# Mutating a minibinder against a Haloarcula output domain protein

The target is a halobacterial output domain-containing protein from Haloarcula.

Target sequence: MMDNTTEHTGTVQNSETIKTAIKRVIANLEGCPASKLGTLSHCVNITNLNDIVSSNPTPDEKAQSVLFSYCGYEVVVYCDRTIEVTA

Starting binder: SPIINYTATIIPIRREGKRILYAAVVRDEKGRIVGAIPFLATKKELLGARVTASRVDDIITVTITDKKGRIRILQKTREQALREARRLGLL

Here is the predicted structure of the unmutated complex.
Amino acid sequence: MMDNTTEHTGTVQNSETIKTAIKRVIANLEGCPASKLGTLSHCVNITNLNDIVSSNPTPDEKAQSVLFSYCGYEVVVYCDRTIEVTA
Amino acid sequence: SPIINYTATIIPIRREGKRILYAAVVRDEKGRIVGAIPFLATKKELLGARVTASRVDDIITVTITDKKGRIRILQKTREQALREARRLGLL
């Protein structure tokens, strides 16, 4: 059971998609395989996520972010490829 | 999938340290509340911000663009946003 006050941080690796990164971070928190997680596109617009983590960086590393809920967590993805998760 | 146009207004809920818990209150074109999306920010970050809202399929999007060009995208399903609006006493 996850505490709602817990915050975790992850990073989208260069070798993975944003979808894979989010599922990896959440699967680790849940203690289960990523295949047991719900469908991410039901919770967030994947195109918006892909757009903010593209290879076209901005000078302001936190200039864009997307906040959504997934698997009972609040998730924020930043354009510097940071993933913040709050339970 | 068609884009459904909504509007959103931002209201403060409570102070949380140096940040404030806000809610983006989302309304349809008839003014009816269709959901709310809570988020943390400072008052300074929201000064002069433009707020838009829409829905595609089941996902409500609120976009907040501040005067410095920072873009904050808030996304929730219709069910999640309704649940938050009810929890906040808006419905």

All structures and changes in binding described here are predicted, not measured.

## Trial 1

Isoleucine in place of the binder's Arg70, with valine in place of Gln75, appears detrimental to predicted binding. Both sit on the strand that pairs with the target's Ser65 and Leu67. Val75 keeps its backbone pairing and meets target Val44, but cannot make the glutamine's hydrogen bonds to Asn48 and the Asn45 backbone. Ile70 gives up target Ala63 and only grazes Gln64. The pose also shifts, so blame is hard to assign.

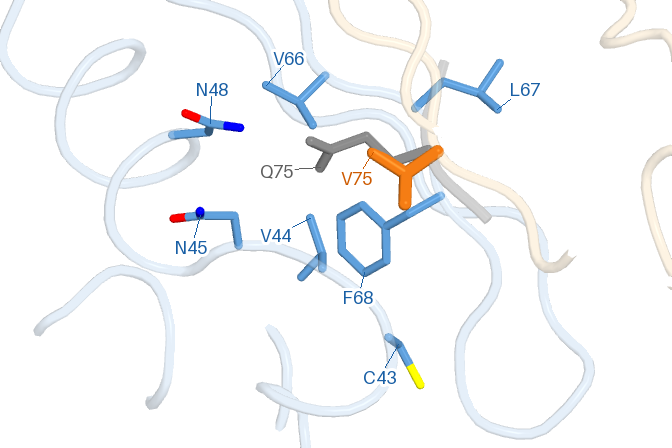
Valine in place of Gln75 near target Val44, Asn45 and Asn48, with the old side chain gray, the new one orange and the target blue. These views use one predicted model apiece and draw its polar contacts as dashes; the text goes by what most predictions agree on, which may be fewer bonds.

## Trial 2

My read on phenylalanine in place of binder Leu74: probably a large loss in affinity. The ring rests against target Leu67, as the leucine does, while neighboring Gln75 loses its hydrogen bond to target Asn48. I suspect the larger, flatter side chain disturbs the fit between the strands.

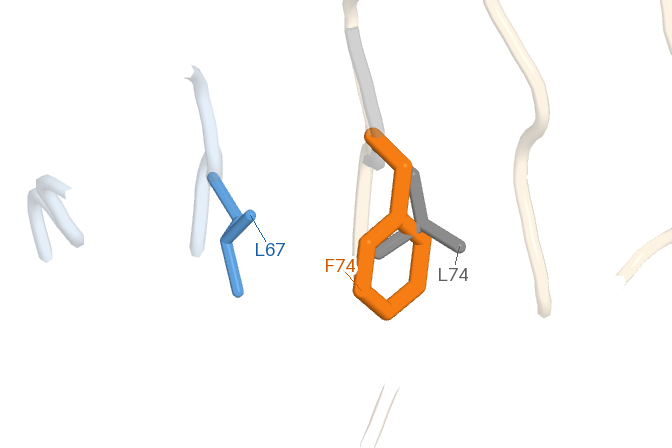
Phenylalanine in place of Leu74, beside target Leu67.

## Trial 3

With glutamine in place of Arg72 and phenylalanine in place of Leu74, the binder is expected to form its complex far less readily. Either side chain at 72 just brushes target Ser65, and the bond from Gln75 to target Asn48 goes again. The phenylalanine alone is enough to account for the result.

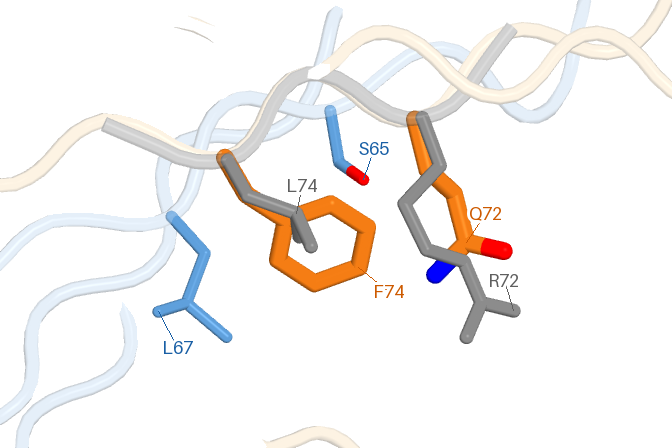
Glutamine in place of Arg72 and phenylalanine in place of Leu74, with target Ser65 and Leu67.

## Trial 4

For serine in place of binder Arg70, the predicted verdict is a roughly equivalent binder. Serine still touches Ala63 in the target's loop, so the arginine's length and charge seem dispensable. The starting design remains the template.

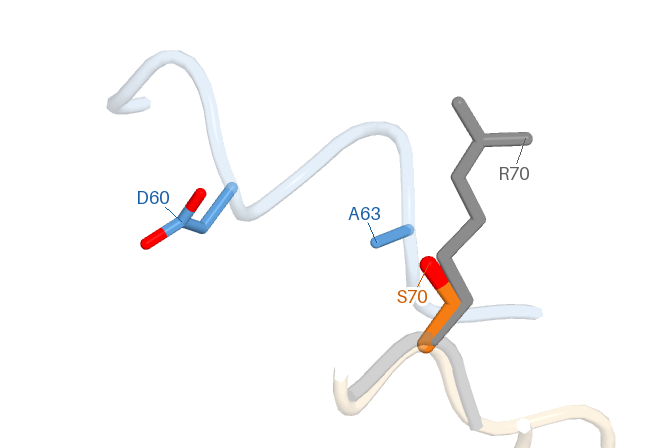
Serine in place of Arg70, near target Asp60 and Ala63.

## Trial 5

Lysine in place of binder Leu74 appears highly detrimental to predicted binding. No reliable pose emerges, so I cannot describe new contacts. A charged amine is plausibly a poor substitute where leucine lies against the hydrocarbon side chain of target Leu67.

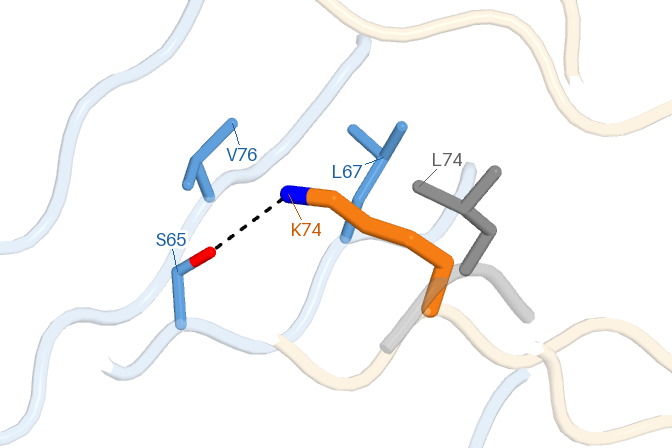
Lysine in place of Leu74, with target Ser65, Leu67 and Val76.

## Trial 6

I read valine in place of binder Ile59, together with histidine in place of Leu74, as a probable large loss in affinity. The complex cannot be modelled with confidence. In the template, Ile59 reaches target Cys43 and Val44 from a second binder strand. Valine is shorter, and histidine brings a polar ring toward target Leu67, so either could be responsible.

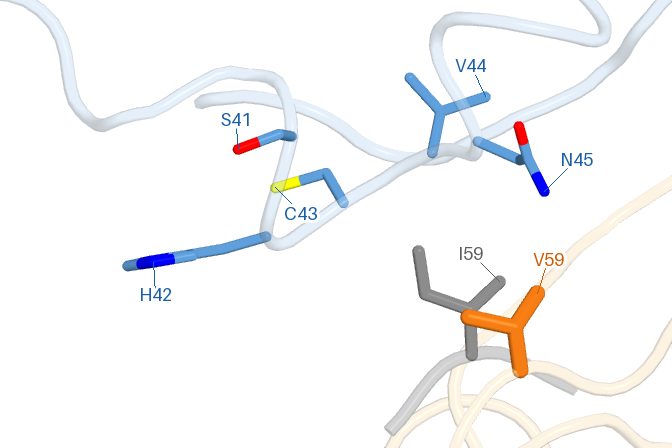
Valine in place of Ile59, beside target Cys43, Val44 and Asn45.

## Trial 7

Given glutamate in place of Ile59, the binder should, by prediction, associate far less readily. Close contact with target Cys43 and Val44 dwindles to a glancing approach to those residues and Asn45. This largely nonpolar patch probably offers a carboxylate little in return for shedding water.

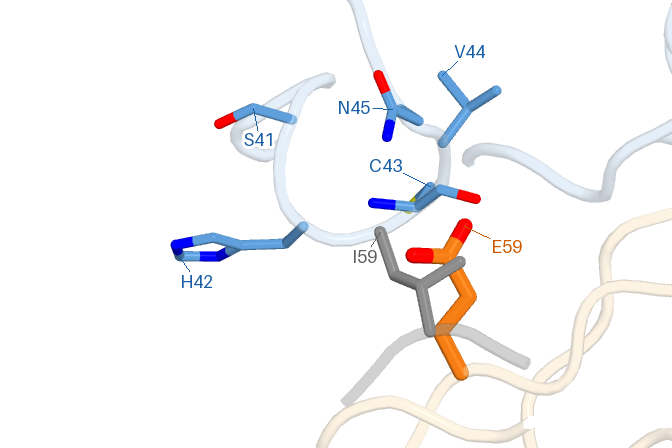
Glutamate in place of Ile59, facing target Cys43, Val44 and Asn45.

## Trial 8

For tyrosine in place of binder Leu74 with leucine in place of Gln75, the computed verdict is a severely impaired binder. Its placement on the target is uncertain. Tyrosine introduces another ring near target Leu67, and leucine lacks the amide that bonds to target Asn45 and Asn48. Both are plausible liabilities, and this trial cannot separate them.

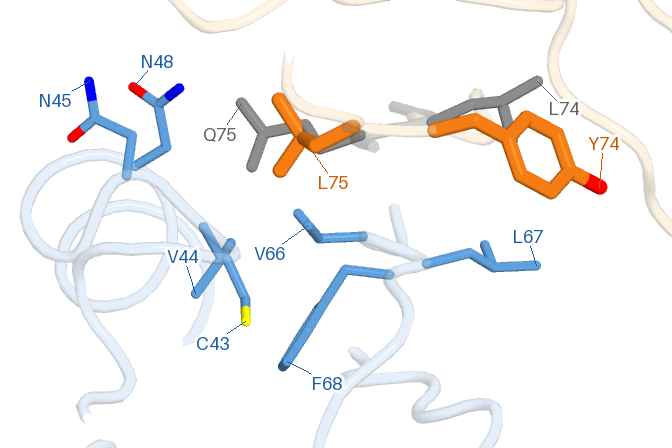
Tyrosine in place of Leu74 and leucine in place of Gln75, with target Asn45, Asn48 and Leu67.

## Trial 9

Asparagine in place of binder Arg70, with proline in place of Ile71, appears beneficial to predicted binding. Asn70 keeps the contact with target Ala63 and now also touches and hydrogen-bonds to Gln64. Proline has no backbone NH, and the bond from position 71 to target Ala63 disappears, but Pro71 retains the pairing with Ser65 and nestles against Gln64. Its ring may also stiffen the start of the strand. Neither mutation can be credited alone, and both enter the template.

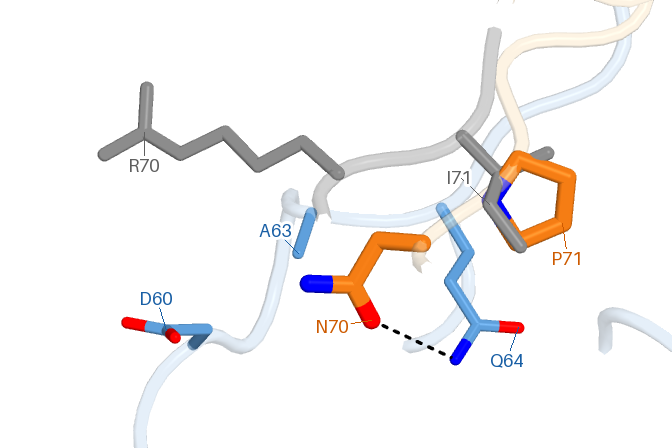
Asparagine in place of Arg70 and proline in place of Ile71, beside target Ala63 and Gln64.

## Trial 10

My read on tryptophan in place of binder Ile37 and histidine in place of Gln80: probably a steep drop in affinity. No trustworthy pose results. In the template, Ile37, on another strand, skims target Leu67, and Gln80, in a helix, skims Ser69. Such faint contacts do not explain the loss, though the rings might crowd the interface or the binder's own fold.

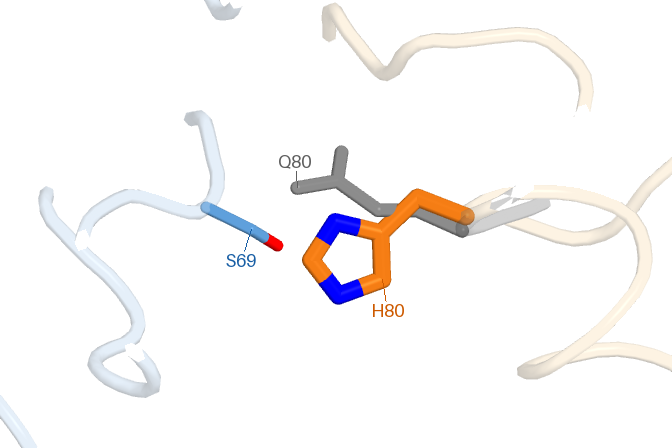
Histidine in place of Gln80, near target Ser69.

## Trial 11

With lysine in place of Asn70 and tyrosine in place of Lys76, the binder is predicted to form its complex much less readily. Lys70 still touches target Ala63 and Gln64 but loses the hydrogen bond to Gln64. Tyr76 contacts target Ser69 and hydrogen-bonds to Glu74, yet gives up the lysine's bond to Ser69 and its salt bridge to Glu74. Binder Ile73 also slips off target Asn48. Weaker polar anchoring at both ends of the strand may be the cause.

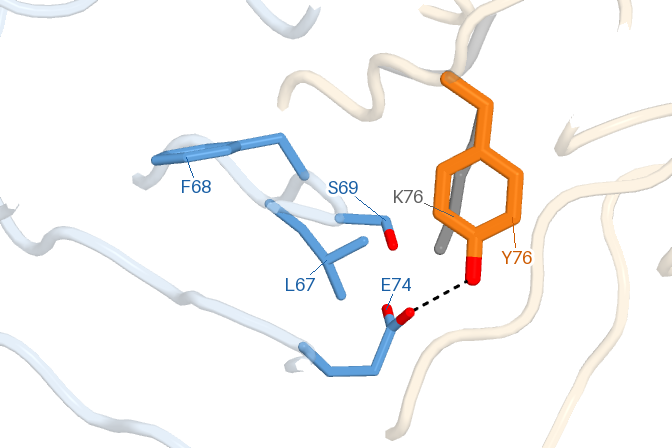
Tyrosine in place of Lys76, with target Ser69 and Glu74.

## Trial 12

Serine in place of binder Ile37, with alanine in place of Lys76, earns the predicted verdict of a badly impaired binder. The model finds no convincing pose. Alanine cannot reproduce the lysine's bonds to target Ser69 and Glu74, while serine removes hydrophobic bulk near Leu67. Either loss could matter.

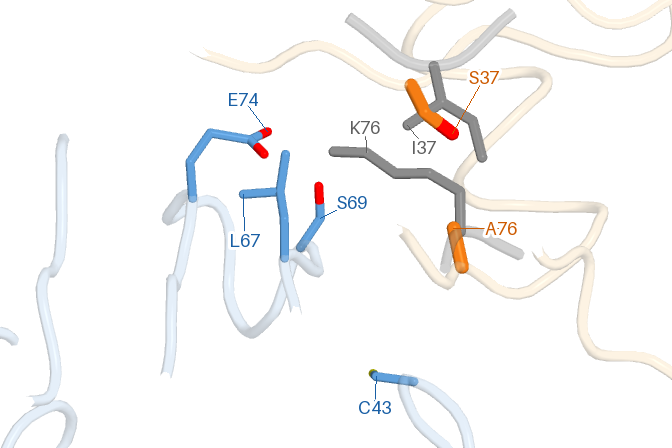
Serine in place of Ile37 and alanine in place of Lys76, with target Leu67, Ser69 and Glu74.

## Trial 13

Leucine in place of binder Ile59 appears to benefit predicted binding. In the current template the isoleucine contacts only target Val44, whereas leucine spans Cys43, Val44 and Asn45. The two are alike in size and hydrophobicity, so the gain probably comes from shape, since leucine branches farther from the backbone. Leu59 joins the template.

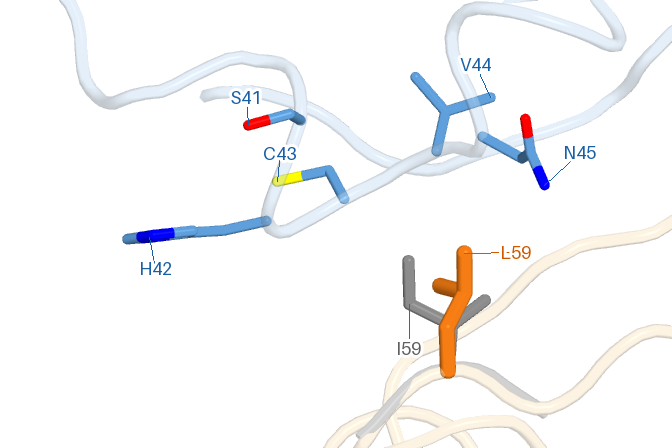
Leucine in place of Ile59, beside target Cys43, Val44 and Asn45.

## Trial 14

I read tyrosine in place of binder Phe39 as probably making no real difference to affinity. This strand residue only grazes target Leu67, and the tyrosine adds an equally faint touch on Met2. The position seems peripheral, and the template keeps phenylalanine.

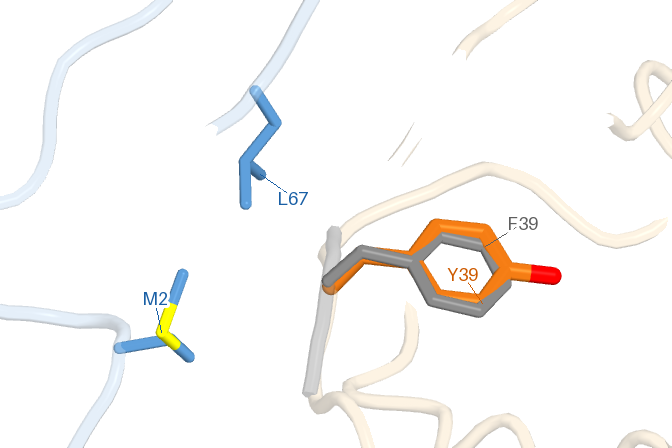
Tyrosine in place of Phe39, near target Met2 and Leu67.

## Trial 15

If the binder takes alanine in place of Ile73 and arginine in place of Lys76, its complex is expected to form far less readily. Ala73 keeps the backbone bonds to target Ser65 and Leu67 and the contact with Val66, but no longer reaches Asn48. Arg76 preserves the salt bridge to target Glu74, though it touches Ser69 without hydrogen-bonding. Binder Asn70 also loses hold of target Gln64. Backbone pairing and charge are apparently not enough, whichever mutation matters more.

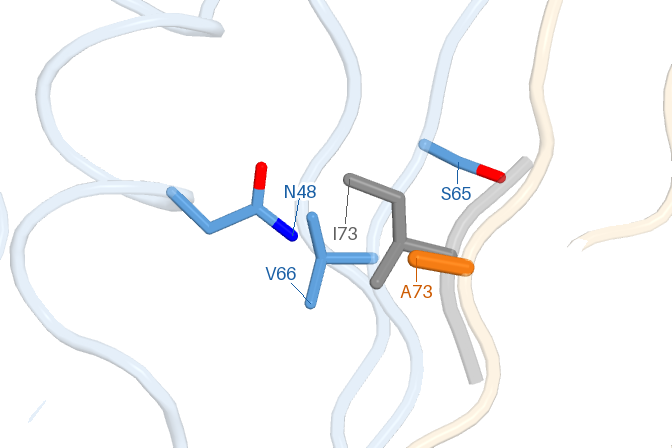
Alanine in place of Ile73, with target Asn48, Ser65 and Val66.

## Trial 16

For lysine in place of binder Leu59 with arginine in place of Thr77, the predicted verdict is a greatly impaired binder. No dependable pose is found. Lysine brings charge to the target's Cys43 and Val44 patch, which may be unwelcome, as with glutamate. Thr77 only skirts target His42, and the arginine's share of the effect is unknown.

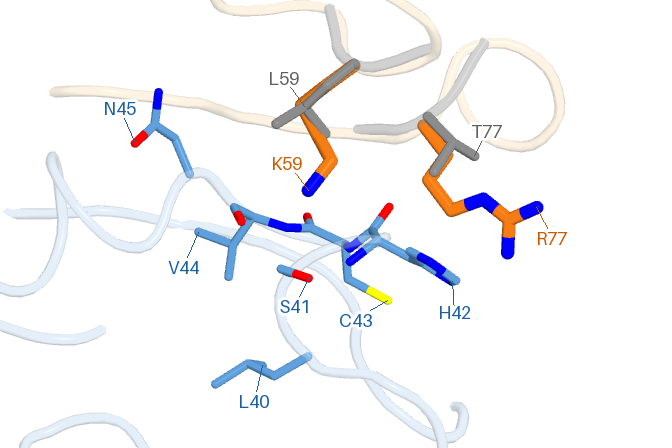
Lysine in place of Leu59 and arginine in place of Thr77, laid onto the template's pose near target His42, Cys43 and Val44.

## The final design and what the target wants

The best design comes from trial 13 and carries Leu59, Asn70 and Pro71. It is predicted to bind far better than the starting design, with a confidently modelled interface.

Final binder: SPIINYTATIIPIRREGKRILYAAVVRDEKGRIVGAIPFLATKKELLGARVTASRVDDLITVTITDKKGNPRILQKTREQALREARRLGLL

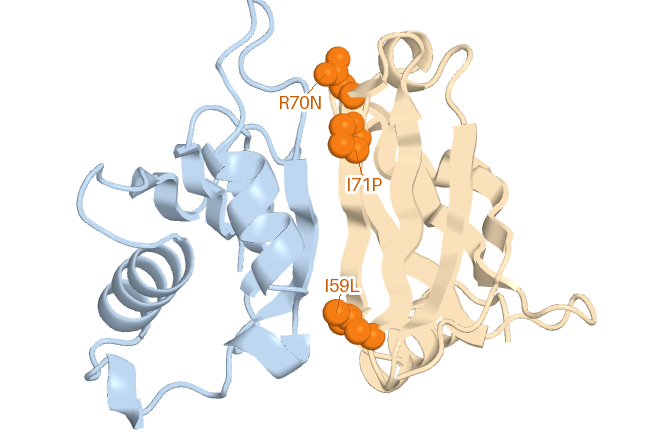
The final complex, with the target pale blue, the binder pale orange and the side chains that differ from the start as orange spheres.

The predictions favor a binder strand whose positions 71, 73 and 75 pair with the backbone of target Ser65 and Leu67. Around that pairing they favor aliphatic side chains: Leu59 against target Cys43, Val44 and Asn45, Ile73 against Val66 and Asn48, and Leu74 against Leu67.

Polar groups hold the strand's ends. Binder Asn70, alongside Pro71, engages target Gln64, and Lys76 bonds to target Ser69 and Glu74. Binder Gln75 bonds to the backbone of target Asn45, though its bond to Asn48 is absent from the final design and so seems optional.

The predictions argue most directly against glutamate at binder position 59 and phenylalanine or lysine at 74, and more broadly against charge at either site or rings at 74. Replacing Ile37, Ile73, Gln75 or Lys76 also looks risky, although each was changed only alongside another mutation.